# Fitting a nanobody to the regulator of nucleoside diphosphate kinase

How can one binder cover oily side chains while also satisfying the charges and backbone groups beside them? That is the problem at this site on the regulator of nucleoside diphosphate kinase from Planctomycetia, where helices and loops mix all three. All structures and binding outcomes here are computational predictions, not measurements.

Target: MTSQIVAVTRVDLQRLQTLLQSEFAVALGGGRSHLTELDNALSRASVVESEEMVPDVVTMNSTVELLDLDRNDAETYTLVYPDEACIAEGKLSILSPLGAAVFGRRVGQSVSLHLLHCKTNKRVTRIYFQPERAGAFQL

Starting nanobody: EVQLVESGGGLVQPGRSLTLSCAASGFTVSSAIMGWYRQAPGKQRELVAAIGGGISNPADSVKGRFTISRDNAKNSIYLQMNSLRPEDTALYYCAALSLTKGGPLYWGQGTQVTVSS

Structure prediction before any mutation:
């Protein structure tokens, strides 16, 4: 399975569903297929309260390290909603192909993407900040 | 109360330019995903440009001619429309999605743009 979400908080699910049902998602995400996969994965995910989220799952506003398995380079991103997106600051939109693919993954899991006719392989190696682990439940 | 108020519409000749404005109240435009829609007579409403965070995209139909922008100090967004064509004639709506307000899509009243000789 290439798109799988271990668990999603009720707050994140609600916001993501509202966003994905809007016409803004395709306009700001630059594509439809990866957003359809995210929507399907959300429909299958276990819904938890923010206080119940396990600390090694990528949630919205998590800061994560991704290892590029082909280049052996580490990258750090904060996964954000589109209104905060800024790649120069490492703020990766949930609507991007990479953002959509890493959401809901656990540390140790890998994702494969096709970007610009290239297959890209990344692994979630570390979560530096997860709002739920930090008690920042309003995020 | 969320309000979106469009202005700047009017009658213009083909090939000319026009700037639409949308003033927002009840929320901060920097914390929202926003866009411009248009609806021509007999047609369905269509999104023509969207902005969120550091990303803005015009729709393919107006790419190269329309630019969306945001001014956080004035809590407003704009649509710069260049090289206007008769087929751009429509009622233009400002719309906003605020995820932090749990939000429905909010709409302005619209401003009419008419492009004709």
């Amino acid at each position: 399975m290439t798109s799988q979400i271990v668990a999603v908080t009720r707050v994140d699910l609600q916001r993501l569903q509202t966003l994905l049902q809007s016409e803004f998602a395709v306009a700001l995400g630059g594509g439809r297929s990866h957003l359809t996969e995210l929507d399907n994965a959300l429909s299958r995910a276990s819904v938890v309260e923010s206080e119940e989220m396990v600390p090694d799952v990528v949630t919205m506003n998590s800061t994560v390290e991704l290892l590029d398995l082909d280049r052996n380079d580490a990258e750090t991103y904060t996964l954000v909603y589109p209104d905060e997106a800024c790649i120069a600051e490492g703020k990766l939109s949930i609507l991007s192909p990479l953002g959509a693919a890493v959401f809901g993954r656990r540390v140790g899991q890998s994702v494969s993407l096709h970007l610009l006719h290239c297959k890209t392989n990344k692994r979630v190696t570390r979560i530096y900040f997860q709002p739920e682990r930090a008690g920042a439940f309003q995020l | 109360e969320v309000q979106l108020v469009e202005s700047g519409g009017g009658l213009v000749q083909p090939g000319r330019s026009l700037t639409l404005s949308c003033a927002a109240s009840g929320f901060t435009v920097s914390s929202a995903i926003m866009g411009w829609y248009r609806q021509a007579p007999g047609k369905q409403r269509e999104l023509v440009a969207a902005i969120g965070g550091g990303i803005s995209n015009p729709a393919d139909s107006v790419k190269g001619r329309f630019t969306i922008s945001r001014d956080n100090a004035k809590n407003s967004i704009y649509l710069q429309m260049n090289s206007l064509r008769p087929e751009d004639t429509a009622l233009y709506y400002c719309a906003a999605l605020s995820l932090t307000k749990g939000g429905p899509l909010y709409w302005g009243q619209g401003t009419q743009v008419t492009v004709s000789s």

Numbering runs sequentially along each chain, without an antibody scheme, and residues belong to the nanobody unless marked as the target's. Each mutant is compared with the parent sequence, meaning the best design so far.

## CDR1 and CDR2 at the target surface

G53 in CDR2 makes backbone hydrogen bonds with target P82 and D83. What does one added methyl group, G53A, do?

Result: The mutant is far less likely to bind, by the model. Alanine rests against target P82 and A85, but both hydrogen bonds disappear, as do G54's bond to target A85 and L99's contact with target T18. The methyl probably disturbs the pairing of the backbones.

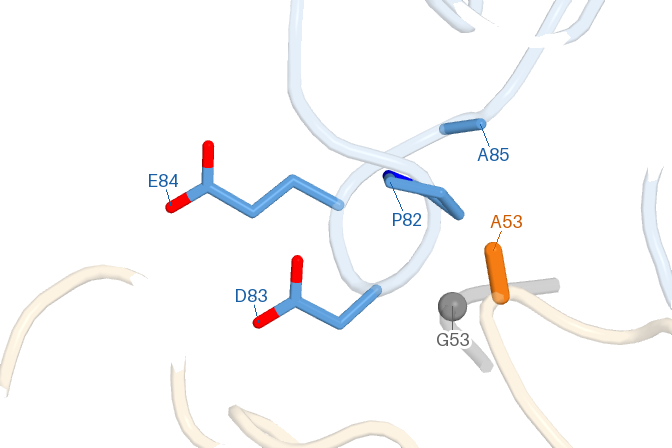
G53A beside target P82, D83, E84 and A85, with the old side chain gray, the new one orange and target residues blue. Throughout, dashed lines are the polar contacts of just the one model drawn; the discussion ignores those that don't recur across predictions.

M34 in CDR1 only grazes target F24. How does M34V fare?

Result: The calculation disfavors it. Valine grazes the same ring, so the contacts do not explain the loss.

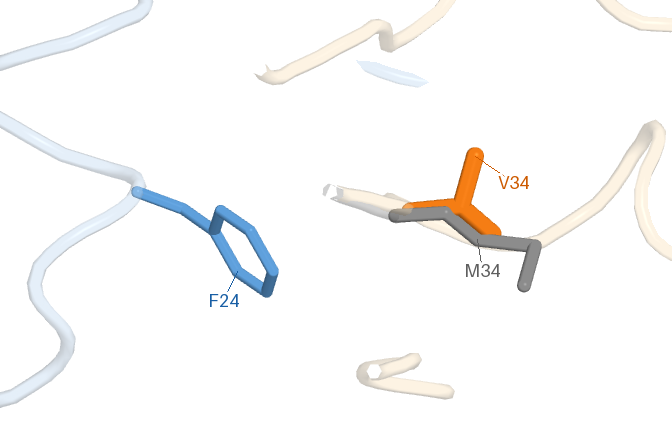
M34V with target F24.

G35 also lies just within reach of target F24. What happens with an aromatic ring here, G35F?

Result: The swap is strongly disfavored by the calculation. No reliable bound arrangement emerges, so there are no new contacts to read. There may be no room for a ring.

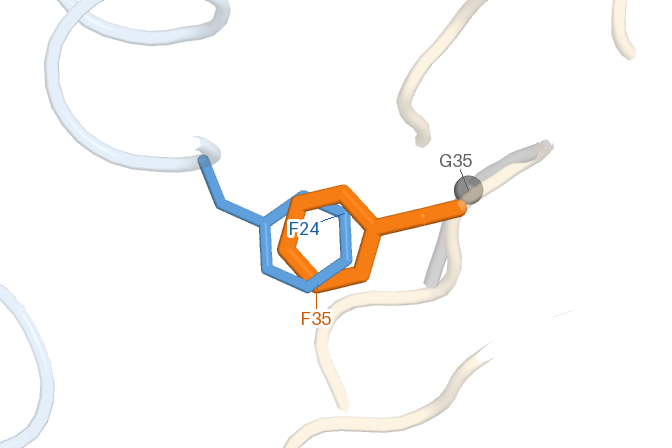
G35F laid onto the parent's pose, with target F24.

And with a flexible side chain at the same spot, G35M?

Result: By the model, binding is again far less likely, and the nanobody cannot be placed with confidence. Since rigid and flexible replacements both suffer, bulk itself is the probable cause.

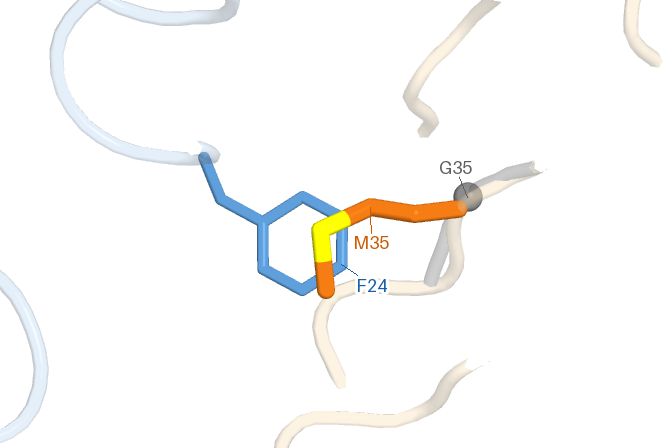
G35M overlaid on the parent's pose, with target F24.

N57 in CDR2 hydrogen-bonds to the backbone of target A27. What follows from making it nonpolar with N57V?

Result: Predicted binding is about the same, and the parent sequence stays. Valine trades the hydrogen bond for nonpolar contact with target A27, apparently an even exchange.

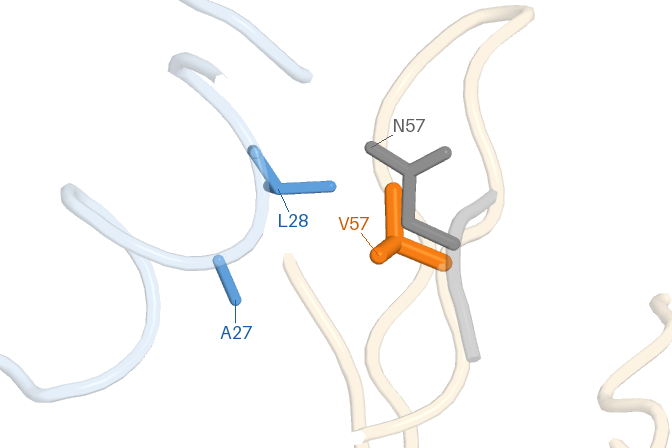
N57V with target A27 and L28.

## CDR3 and CDR2 among the target's polar groups

T100 in CDR3 has no steady partner on the target. What does a positive charge, T100K, do?

Result: This mutant is more likely to bind, by the model, and becomes the parent sequence. Lysine merely brushes target R15, which hardly explains the gain. Attraction to the acidic target E84 nearby is one possibility.

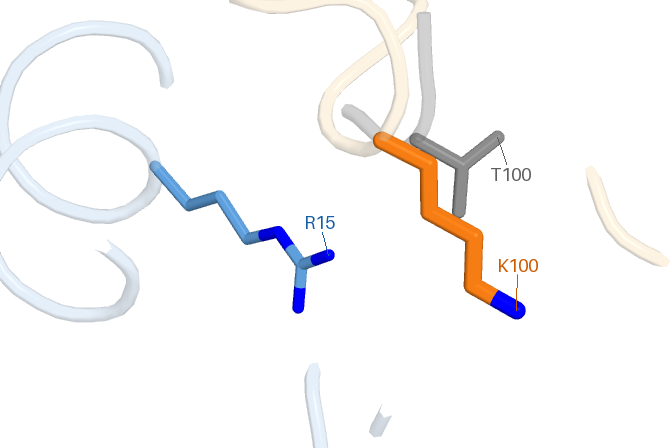
T100K with target R15.

G54 in CDR2 pairs its backbone with that of target A85. How does the site respond to G54D?

Result: The calculation favors the swap, which joins K100 in the parent sequence. Aspartate keeps the backbone bond, lies against target A85 and C86, and adds a hydrogen bond to the backbone of target I87. Carboxylates are good partners for backbone NH groups, which plausibly explains the fit.

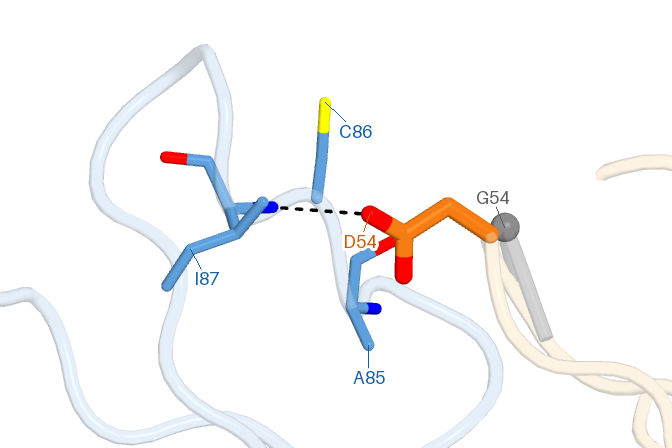
G54D with target A85, C86 and I87.

With D54 now next door, what does G53A do?

Result: Binding becomes less likely, by the model. Alanine keeps the backbone bond to target P82 and touches target D83, E84 and A85, but the bond to target D83 goes. I33 also loses contact with target D83, and I55 with target L28. In both backgrounds, added packing seems not to repay lost backbone bonding.

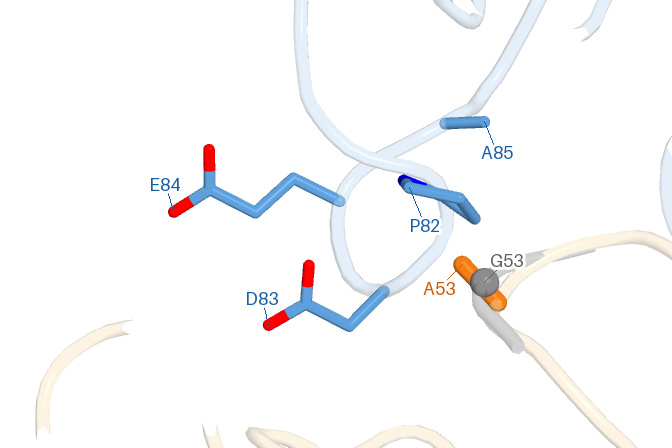
G53A with target P82, D83, E84 and A85.

I55 in CDR2 sits against target L28 and A85. What about a long, charged replacement, I55R?

Result: The calculation is essentially indifferent, so isoleucine stays. Arginine keeps contact with target L28, perhaps through its hydrocarbon stem, and gives up target A85 at no evident cost.

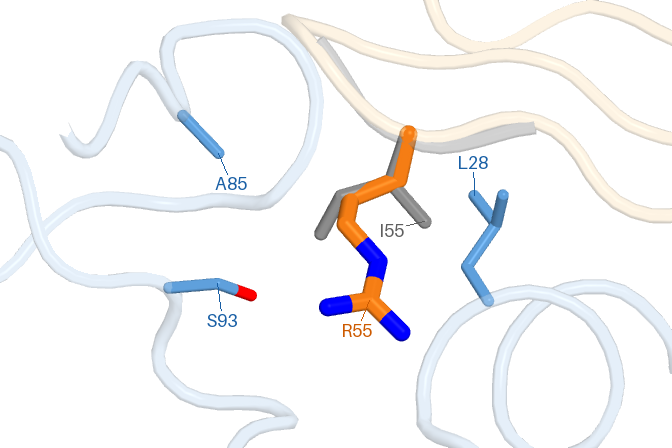
I55R with target L28, A85 and S93.

K100 now lightly touches target R15 and E84. Does the kind of positive group matter, as in K100R?

Result: The mutant is about as likely to bind, by the model, and lysine is retained. Arginine puts its charge near that of target R15, yet any repulsion appears small or offset.

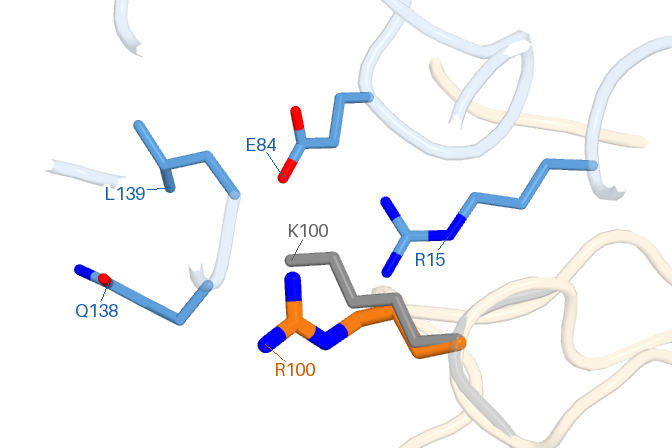
K100R with target R15, E84, Q138 and L139.

## Around target F24, A27 and L28

L97 in CDR3 leans on target F24. What happens when L97G removes its side chain?

Result: The calculation disfavors this heavily. Glycine scarcely reaches the ring, L105 loses it too, and L47 and L99 part from target E23 and T18, respectively. New contacts, including P104 against target F24 and a salt bridge from R45 to target E23, do not compensate. Leucine likely supplies important nonpolar cover for the ring.

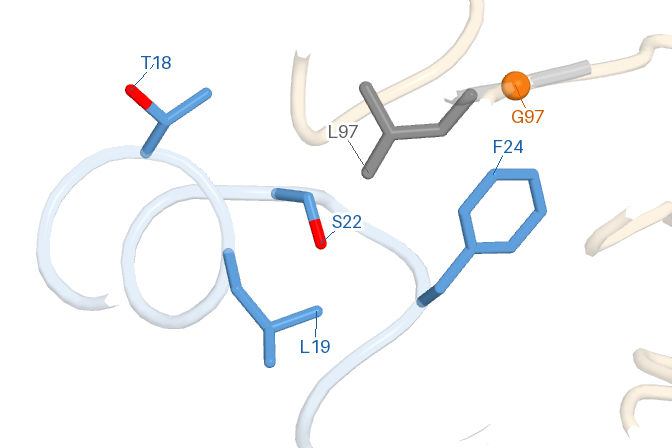
L97G with target T18, L19, S22 and F24.

N57 still bonds to the backbone of target A27. How does an aromatic residue, N57F, compare?

Result: It is favored by the calculation and is carried forward with D54 and K100. Phenylalanine replaces the hydrogen bond with packing against target A27, and framework Y37 gains contact with target F24. Valine was neutral in an earlier parent, so the ring's broader surface may matter more than nonpolar character alone.

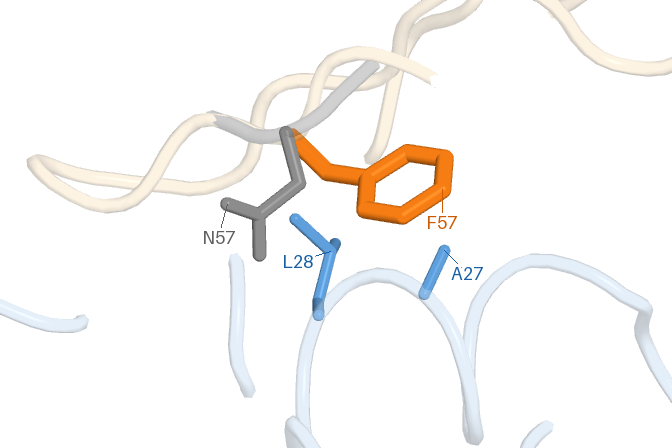
N57F with target A27 and L28.

Its neighbor S56 only skims target L28. What does S56T change?

Result: The model makes this mutant less likely to bind. Threonine has no steady target contact, A50 loses target L28, and L47 loses target E23. Y37's hydrogen bond moves to that glutamate's backbone, while R45 gains a salt bridge to it and I33 reaches target L28. The added branch may shift how the nanobody sits.

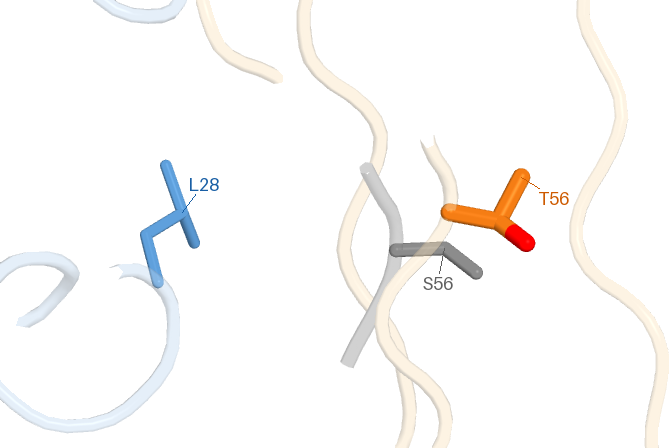
S56T with target L28.

## CDR3 along the helix bearing target T18

In the current parent sequence, L97 touches target L19 and F24. What comes of enlarging it with L97Y?

Result: Binding is far less likely, by the model. Tyrosine keeps target F24 but exchanges target L19 for T18, while L99 loses target R15 and T18. The larger ring may displace L99. Together with glycine, this suggests a space suited to leucine's size.

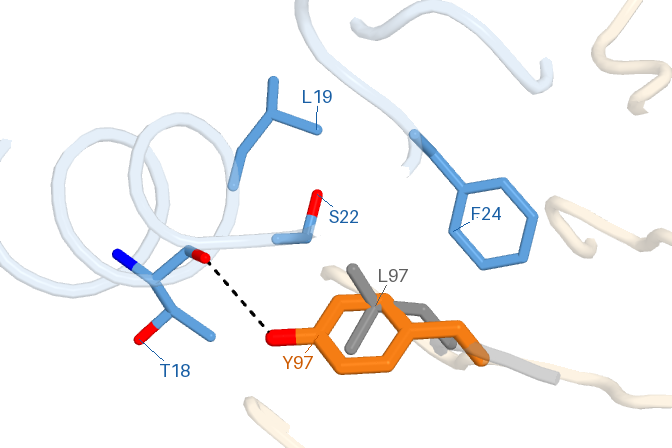
L97Y with target T18, L19, S22 and F24.

G103 makes only glancing contact with target T18. What if G103P stiffens the loop?

Result: The prediction hardly moves, and glycine remains. Proline has no steady partner. K100 gains contact with target R15 and P104 with target T18, while L105 loses target F24, changes that may cancel.

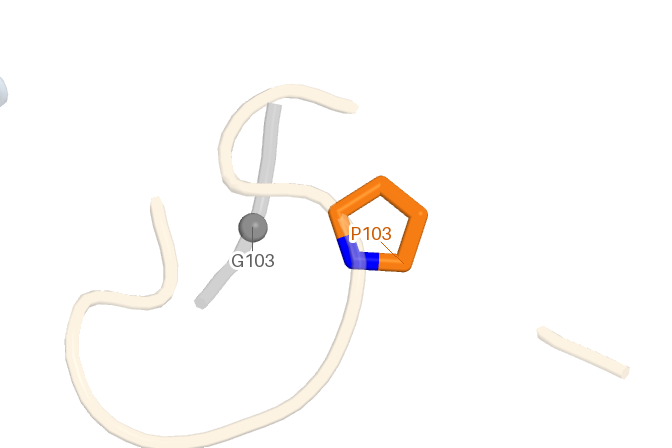
G103P, with no target residue close enough to be drawn.

L99 nestles among target R15, T18, L19 and Y81. Does moving its branch point, L99I, matter?

Result: The calculation has no clear preference, so leucine stays. Isoleucine loses target T18 but holds the other partners, which apparently suffices.

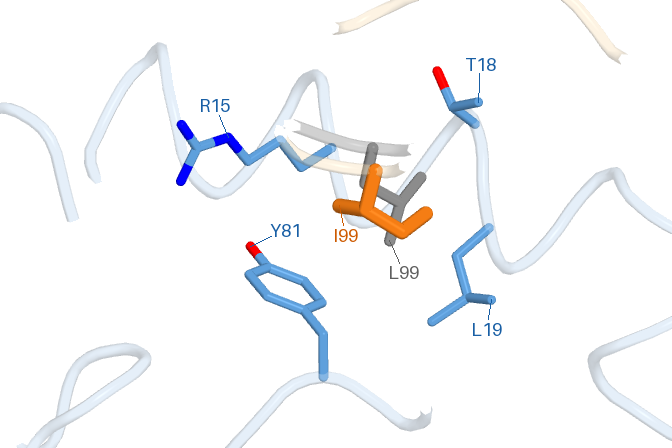
L99I with target R15, T18, L19 and Y81.

## The whole interface

The best design combines G54D, N57F and T100K and is, by the model, far more likely to bind than the starting nanobody. In its confidently predicted interface, K100 forms a salt bridge with target E84.

Final nanobody: EVQLVESGGGLVQPGRSLTLSCAASGFTVSSAIMGWYRQAPGKQRELVAAIGGDISFPADSVKGRFTISRDNAKNSIYLQMNSLRPEDTALYYCAALSLKKGGPLYWGQGTQVTVSS

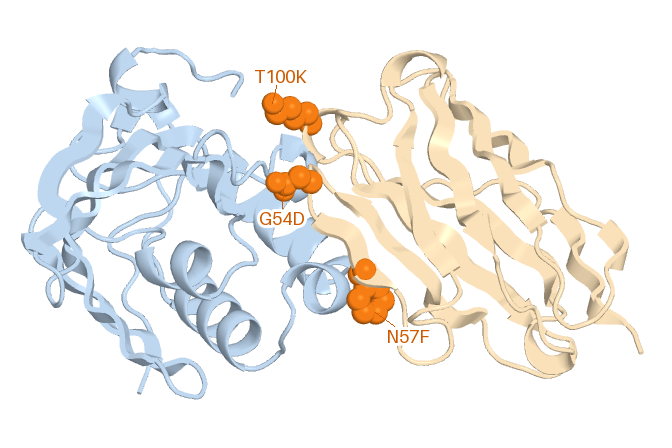
The final complex, with the target pale blue, the nanobody pale orange and the side chains changed by G54D, N57F and T100K as orange spheres.

What, then, does this target want? The predictions favor nonpolar cover around target F24, supplied by I33, Y37, L47, A50, L97 and L105, with Y37 also hydrogen-bonding to target E23. They prefer leucine at 97 and an aromatic ring at 57, and accept either leucine or isoleucine at 99. Along target P82 to I87, they favor glycine at 53 for backbone pairing, aspartate at 54 for an extra hydrogen bond, and a positive side chain at 100.

They argue against even a methyl at 53, bulk at 35, and a much smaller or larger residue at 97. They also disfavor valine at 34 and threonine at 56, although those positions scarcely meet the target.